Engineer: What is the target, and where is the site?

Analyst: It is a T9SS type A sorting domain-containing protein from Riemerella anatipestifer. The site consists mainly of beta strands and an adjoining loop. Every structure and binding outcome here is a computer prediction rather than a measurement.

Engineer: The target sequence is: MDDIVVTETTMSVSNINAKKINLVKNTVVDTQLLFGADADIKIYNVNGQLVKSAKVNNGEALNLSSLPKGVYIVSGEVNGEKVSQKIIKK

The starting binder, a nanobody, is: QVQLQESGGGLVQAGDSLRLSCAASGRTSSIQNVGWFRQAPGKEREFVAGIIWNIGFTHYADFVKGRFTISRDNVKNTVYLQMNSLKPEDTAVYYCAATDDPGVPRSASDFDYWGQGTQVTVSS

Co-folded model of the target and the binder:
Amino acid sequence: MDDIVVTETTMSVSNINAKKINLVKNTVVDTQLLFGADADIKIYNVNGQLVKSAKVNNGEALNLSSLPKGVYIVSGEVNGEKVSQKIIKK
Amino acid sequence: QVQLQESGGGLVQAGDSLRLSCAASGRTSSIQNVGWFRQAPGKEREFVAGIIWNIGFTHYADFVKGRFTISRDNVKNTVYLQMNSLKPEDTAVYYCAATDDPGVPRSASDFDYWGQGTQVTVSS
């Protein structure tokens, strides 16, 4: 990622769309994954298999109790920025 | 556009190690995933390893069995494949590939940009 870039806020060399954007609020999940943004999200296991897909709003929780314990990747797009986050399902 | 350049291939003996490099240039800010694939003569291109660029998450094909490690250097826009305990069946052209798909891509059709490949030959 070598854009200098940008945002959607006031532009500066250090600012901009390069800011980290979080999709989920809790990266260690017992039963509920909490979202901090509106997004169409997908959740993948470590083998790249899609295990859940949902449309979520900021503040919404998604129940993951059916997923086995393990590492998952949650991906989505927030304000045009593509985001991936690792979560650990307990 | 993104350009990918592989290097580090060569002829080695079974049991040896090699490190492949993939240098990315051009409009690299959109890259979300980088992967290594390989293709032996007469076979389809198959997934070897992948890394999610911005979080460093790595994943591997089952045949790797801990012998290969993918890693990245964000400063150099370079991805590496460290290959240990090489076997004759690892002989192939190895390709670096990249995509702006933010998921966990593992199929060749999931990747948009490809390098030219580097030959790895493992003699017994």

Numbering is sequential along each chain, and all substitutions are in the binder. What happens with methionine in place of both Thr28 and Phe57, leucine in place of Gly103 and phenylalanine in place of Val104?

Analyst: This mutant is predicted to diminish binding. Originally, Phe57 in CDR2 rests against target Val46, Val71, Ile73 and Lys86, and Val104 in CDR3 against target Tyr44, Gly48 and Ile73. The mutant has no reliable pose, so the cause is unclear.

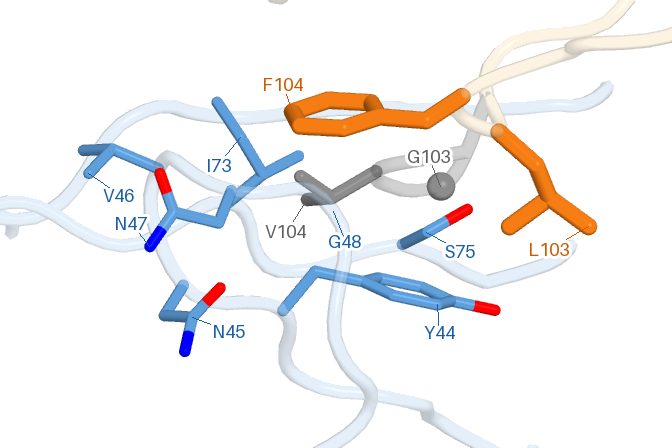
Phenylalanine in place of Val104 and leucine in place of Gly103 near target Tyr44 and Ile73, with old side chains gray, new ones orange and target residues blue. Each close-up shows one of several predicted models, with close polar atoms joined by dashes; a bond that most other predictions lack is treated as absent in the text.

Engineer: And leucine in place of Ile31, isoleucine in place of both Trp53 and Arg106, and glutamate in place of Asp100?

Analyst: Predicted binding is about unchanged. CDR3 loses Asp100's salt bridge to target Lys82 and Arg106's hydrogen bond to target Asn47. The shifted pose brings binder Pro102 against target Ser75, perhaps compensating.

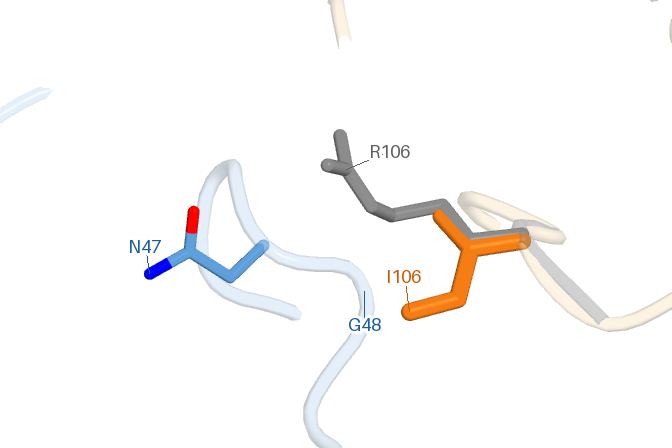
Isoleucine in place of Arg106, near target Asn47 and Gly48.

Engineer: What about valine in place of Asn54, tyrosine in place of Ile55 and proline in place of Asp100?

Analyst: Together they are predicted to diminish binding, leaving the pose uncertain. Proline might distort the backbone where Asp100 hydrogen-bonds to target Lys82, but its effect isn't isolated.

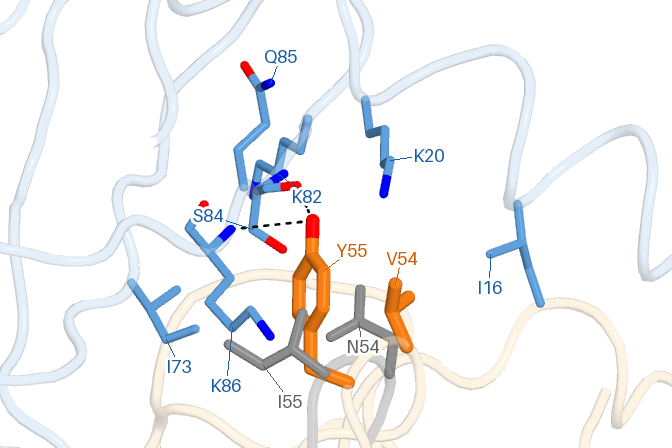
Tyrosine in place of Ile55 and valine in place of Asn54, near target Ser84 and Lys86.

Engineer: Valine in place of Ile31, with histidine in place of both Phe57 and Pro102?

Analyst: Binding is predicted to diminish, and no dependable pose emerges. Pro102 sits against target Lys82 and forms a backbone hydrogen bond with target Ser84, so replacing it alongside Phe57 may disturb two anchors.

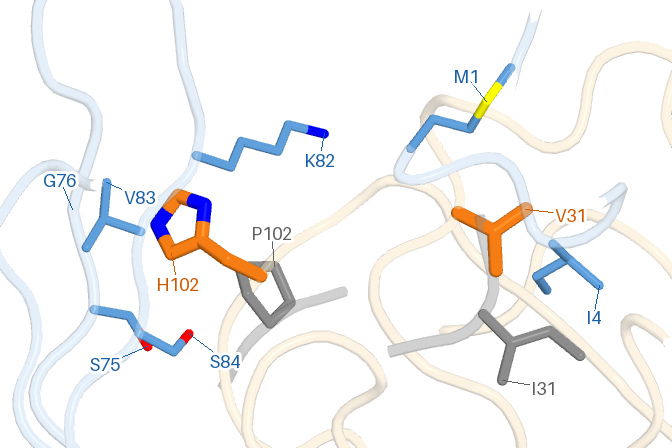
Histidine in place of Pro102 and valine in place of Ile31, with target Lys82 and Ser84.

Engineer: How about just valine in place of Asp100?

Analyst: That leaves predicted binding about level. The backbone hydrogen bond to target Lys82 survives, while the salt bridge and Pro102's bond to target Ser84 disappear, suggesting those two are dispensable here.

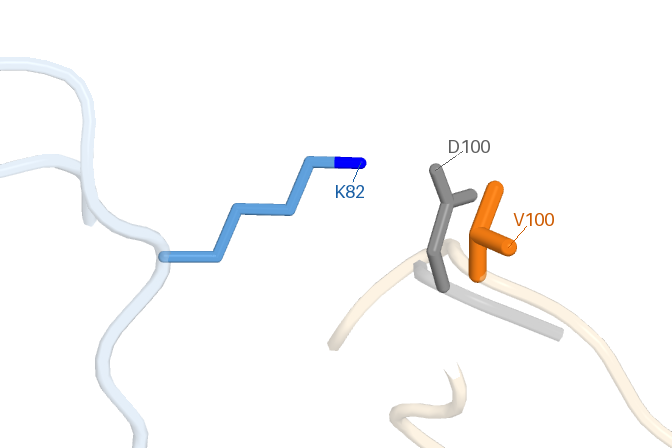
Valine in place of Asp100, beside target Lys82.

Engineer: And serine in place of Gly103?

Analyst: It is predicted to diminish binding, with no trustworthy pose. This CDR3 glycine only grazes target Tyr44 and Ser75; the loop may need its flexibility or small size.

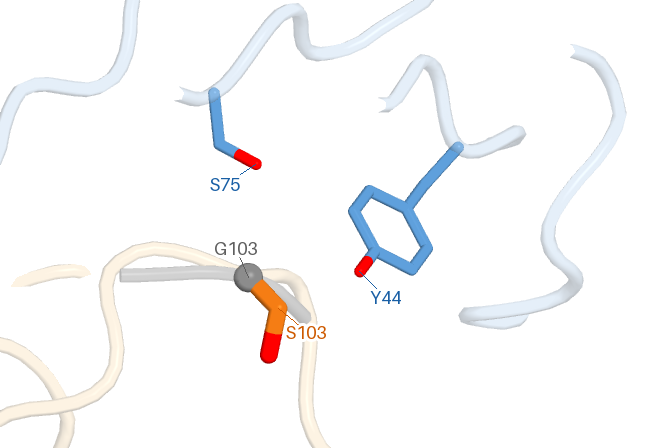
Serine in place of Gly103, near target Tyr44 and Ser75.

Engineer: Isoleucine in place of Ser29, lysine in place of Asn54, leucine in place of Ile55 and arginine in place of Gly103?

Analyst: The prediction is diminished binding and an unsettled pose. The original residues touch the target lightly at most, though losing Gly103 is a plausible cause.

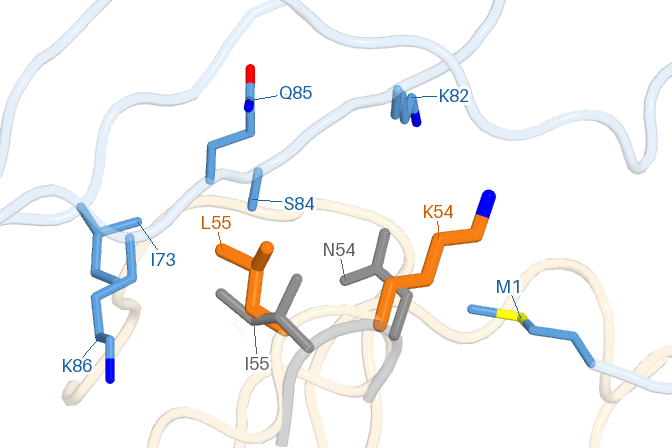
Leucine in place of Ile55 and lysine in place of Asn54, near target Ser84 and Lys86.

Engineer: What of leucine in place of Ile31, tyrosine in place of both Gln32 and Val104, and glycine in place of Asp110?

Analyst: This set is also predicted to diminish binding. Tyrosine at 104 might push a hydroxyl into the largely nonpolar patch around target Ile73, but no reliable pose confirms that.

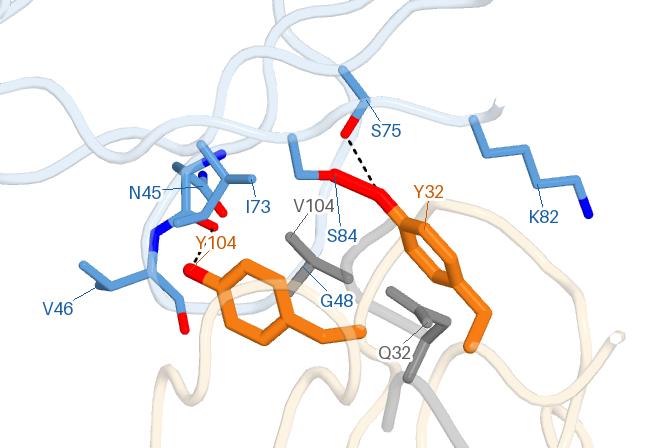
Tyrosine in place of Val104 and Gln32, near target Ile73 and Lys82.

Engineer: Serine in place of Thr28, methionine in place of Asp100 and leucine in place of Gly103?

Analyst: Predicted binding diminishes, and the binder cannot be placed confidently. Thr28 only brushes target Met1, so Gly103's replacement is the likelier cause.

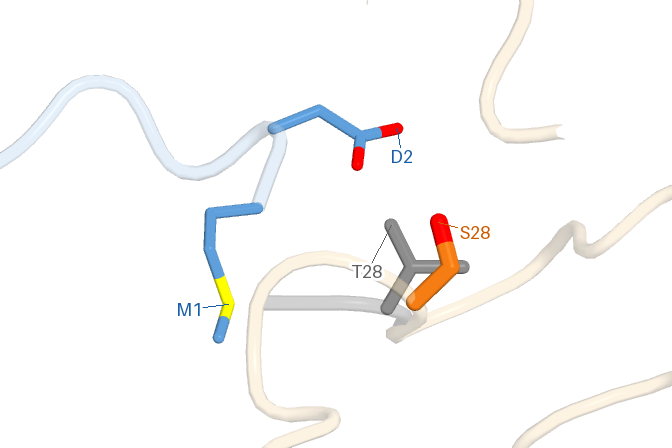
Serine in place of Thr28, near target Met1 and Asp2.

Engineer: And phenylalanine in place of both Gln32 and Val104, leucine in place of Trp53 and glutamate in place of Asp100?

Analyst: Binding is expected to stay much the same, so the start remains the best design so far. Phe32 adds contact with target Val83 and Ser84, and Phe104 with target Val46. Losing Asp100's salt bridge and Phe57's contact with that valine may offset this.

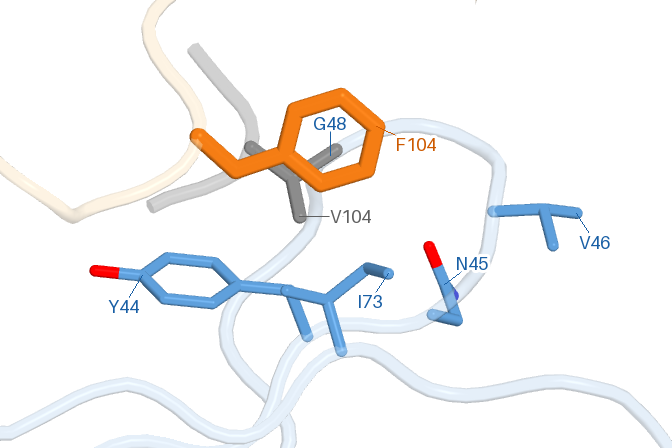
Phenylalanine in place of Val104, near target Tyr44, Val46 and Ile73.

Engineer: What does tyrosine in place of Gln32 do alone?

Analyst: It is predicted to boost binding, making this the best design so far. The CDR1 tyrosine keeps glutamine's contact with target Lys82 and adds a hydrogen bond to its backbone, which probably helps. The pose shifts, and binder Pro102 gains contact with target Ser75.

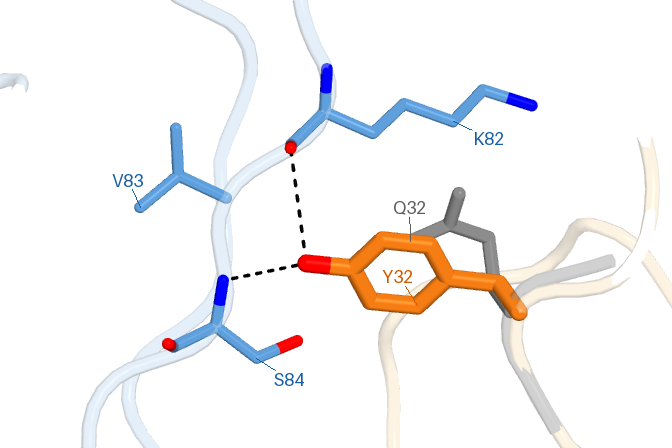
Tyrosine in place of Gln32, near target Lys82, Val83 and Ser84.

Engineer: On that design, what about leucine in place of Asn54, arginine in place of His59, serine in place of Asp100 and isoleucine in place of Val104?

Analyst: They are predicted to diminish binding sharply. Serine cannot keep the salt bridge, and isoleucine may fit differently against target Tyr44, but without a credible pose the drop is unexplained.

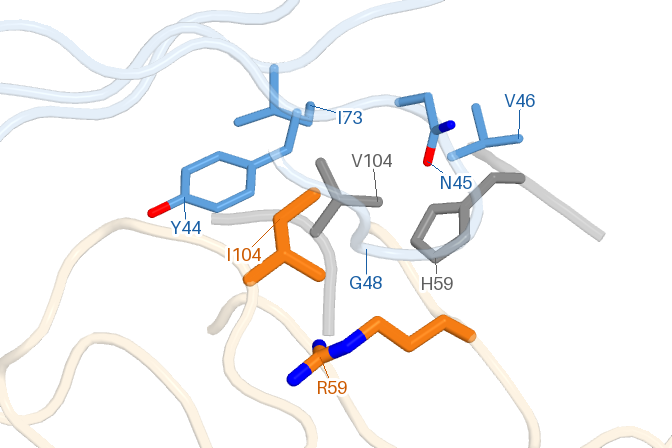
Isoleucine in place of Val104 and arginine in place of His59, near target Tyr44 and Val46.

Engineer: Leucine in place of Ile52, glutamate in place of Asp100 and glycine in place of Arg106?

Analyst: Predicted binding diminishes greatly, and the pose is unresolved. Ile52 lies against target Ile73 and Arg106 hydrogen-bonds to target Asn47; disturbing both while loosening CDR3 may be too much.

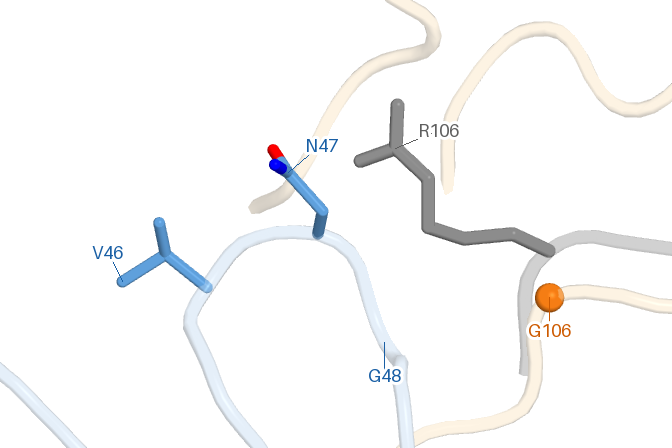
Glycine in place of Arg106, near target Asn47 and Gly48.

Engineer: How about phenylalanine in place of Ile52, aspartate in place of Gly56 and alanine in place of Asp110?

Analyst: This mutant is predicted to boost binding, and all three substitutions carry forward. In a shifted pose, Phe52 reaches target Ser84 as well as Ile73. Asp56 forms a salt bridge and backbone hydrogen bond with target Lys86, where glycine had no steady contact. Position 110 stays disengaged, so the CDR2 pair seems the likelier source.

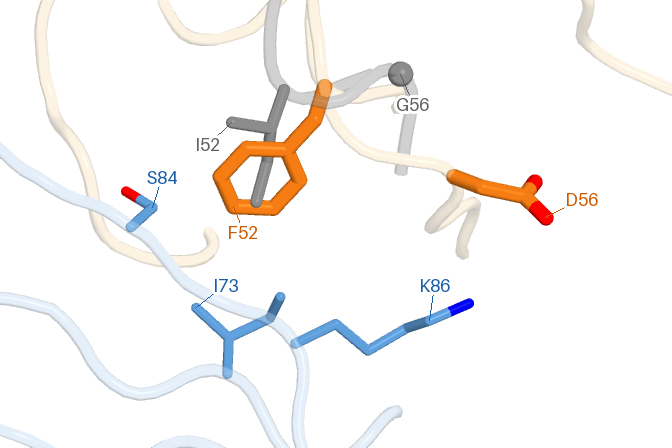
Phenylalanine in place of Ile52 and aspartate in place of Gly56, near target Ile73, Ser84 and Lys86.

Engineer: And phenylalanine in place of Val104 by itself?

Analyst: It is predicted to diminish binding steeply. The ring adds contact with target Val46, but Phe52 loses target Ser84 and Asp56 loses its backbone bond to target Lys86. Extra bulk in CDR3 may unseat CDR2 in this design.

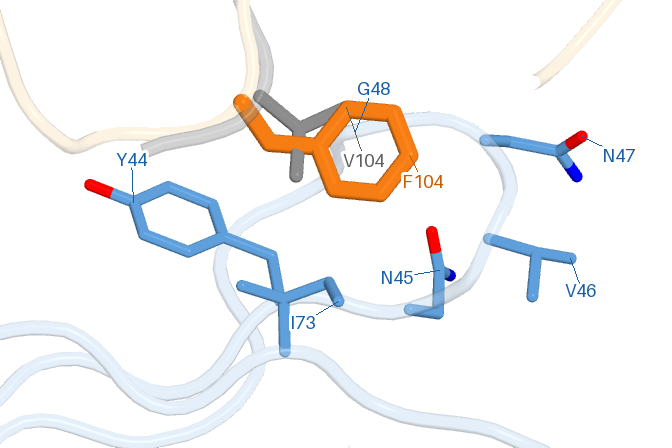
Phenylalanine in place of Val104, near target Val46, Gly48 and Ile73.

Engineer: What if phenylalanine in place of Val104 comes with lysine in place of Tyr32, leucine in place of Arg106 and valine in place of Ala108?

Analyst: The combination is predicted to boost binding and becomes the best design so far. Phe104 adds target Val46 and Asn47 to valine's contacts, while binder Ile55, Asp100 and Pro102 gain packing against target Gln85, Lys82 and Val83 respectively. Lys32 loses tyrosine's hydrogen bond, and Val108 has no steady contact. Leu106 only skims the target loop that arginine pressed against, perhaps making room for the ring, though no substitution can be credited alone.

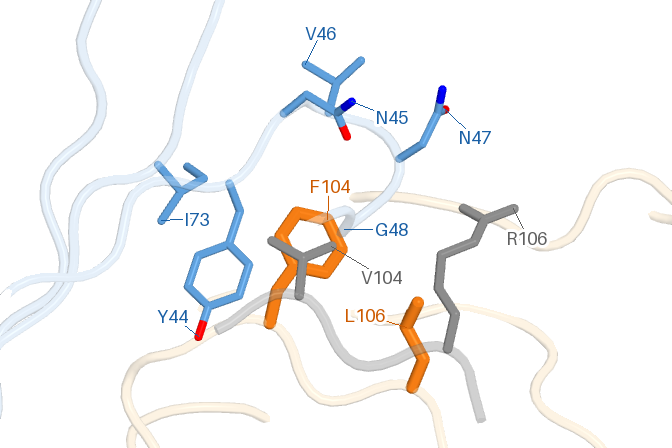
Phenylalanine in place of Val104 and leucine in place of Arg106, near target Val46, Asn47 and Gly48.

Engineer: From there, isoleucine in place of Phe52, tyrosine in place of Phe104 and arginine in place of Leu106?

Analyst: Binding is predicted to diminish greatly, with no convincing pose. Less packing at 52, a buried hydroxyl at 104 or crowding from 106 could each contribute.

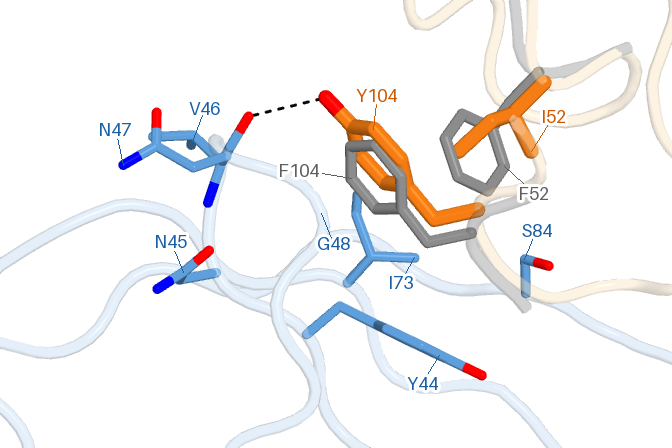
Tyrosine in place of Phe104 and isoleucine in place of Phe52, near target Tyr44, Ile73 and Ser84.

Engineer: And valine in place of Ile55?

Analyst: Predicted binding holds about steady, so isoleucine stays. Valine keeps contact with target Ser84 and trades target Gln85 for Lys86, apparently an even exchange.

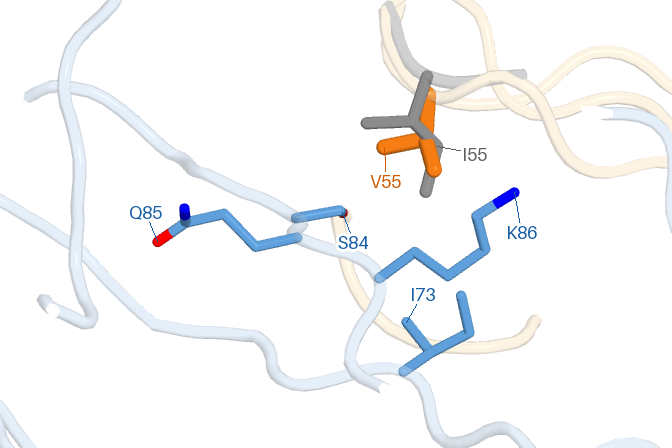
Valine in place of Ile55, near target Ser84, Gln85 and Lys86.

Engineer: Which design is best overall?

Analyst: The one carrying Lys32, Phe52, Asp56, Phe104, Leu106, Val108 and Ala110, which is predicted to bind far better than the start, with a confidently modelled interface. Its sequence is: QVQLQESGGGLVQAGDSLRLSCAASGRTSSIKNVGWFRQAPGKEREFVAGIFWNIDFTHYADFVKGRFTISRDNVKNTVYLQMNSLKPEDTAVYYCAATDDPGFPLSVSAFDYWGQGTQVTVSS

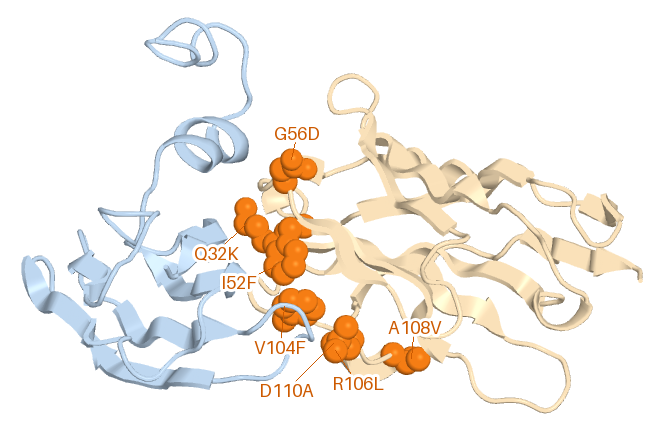
The final complex, with the target pale blue, the binder pale orange and side chains that differ from the start as orange spheres.

Engineer: So what does this target want from a binder?

Analyst: The predictions favor nonpolar cover around target Ile73 and Val46, supplied by binder Phe52, Phe57 and Phe104, with isoleucine or valine at 55. They also favor engaging two target lysines: Lys86 through aspartate at binder position 56, and Lys82 through binder Pro102, a long or aromatic side chain at 32, and position 100, whose charge seems optional in the starting design.

They favor keeping binder Gly103, and mutants that replace Phe57 or Pro102, or put tyrosine at 104, all fare worse, though always with other substitutions present. Avoid adding bulk at 104 in isolation: phenylalanine there diminishes predicted binding alone, yet belongs to the best design when other positions change with it.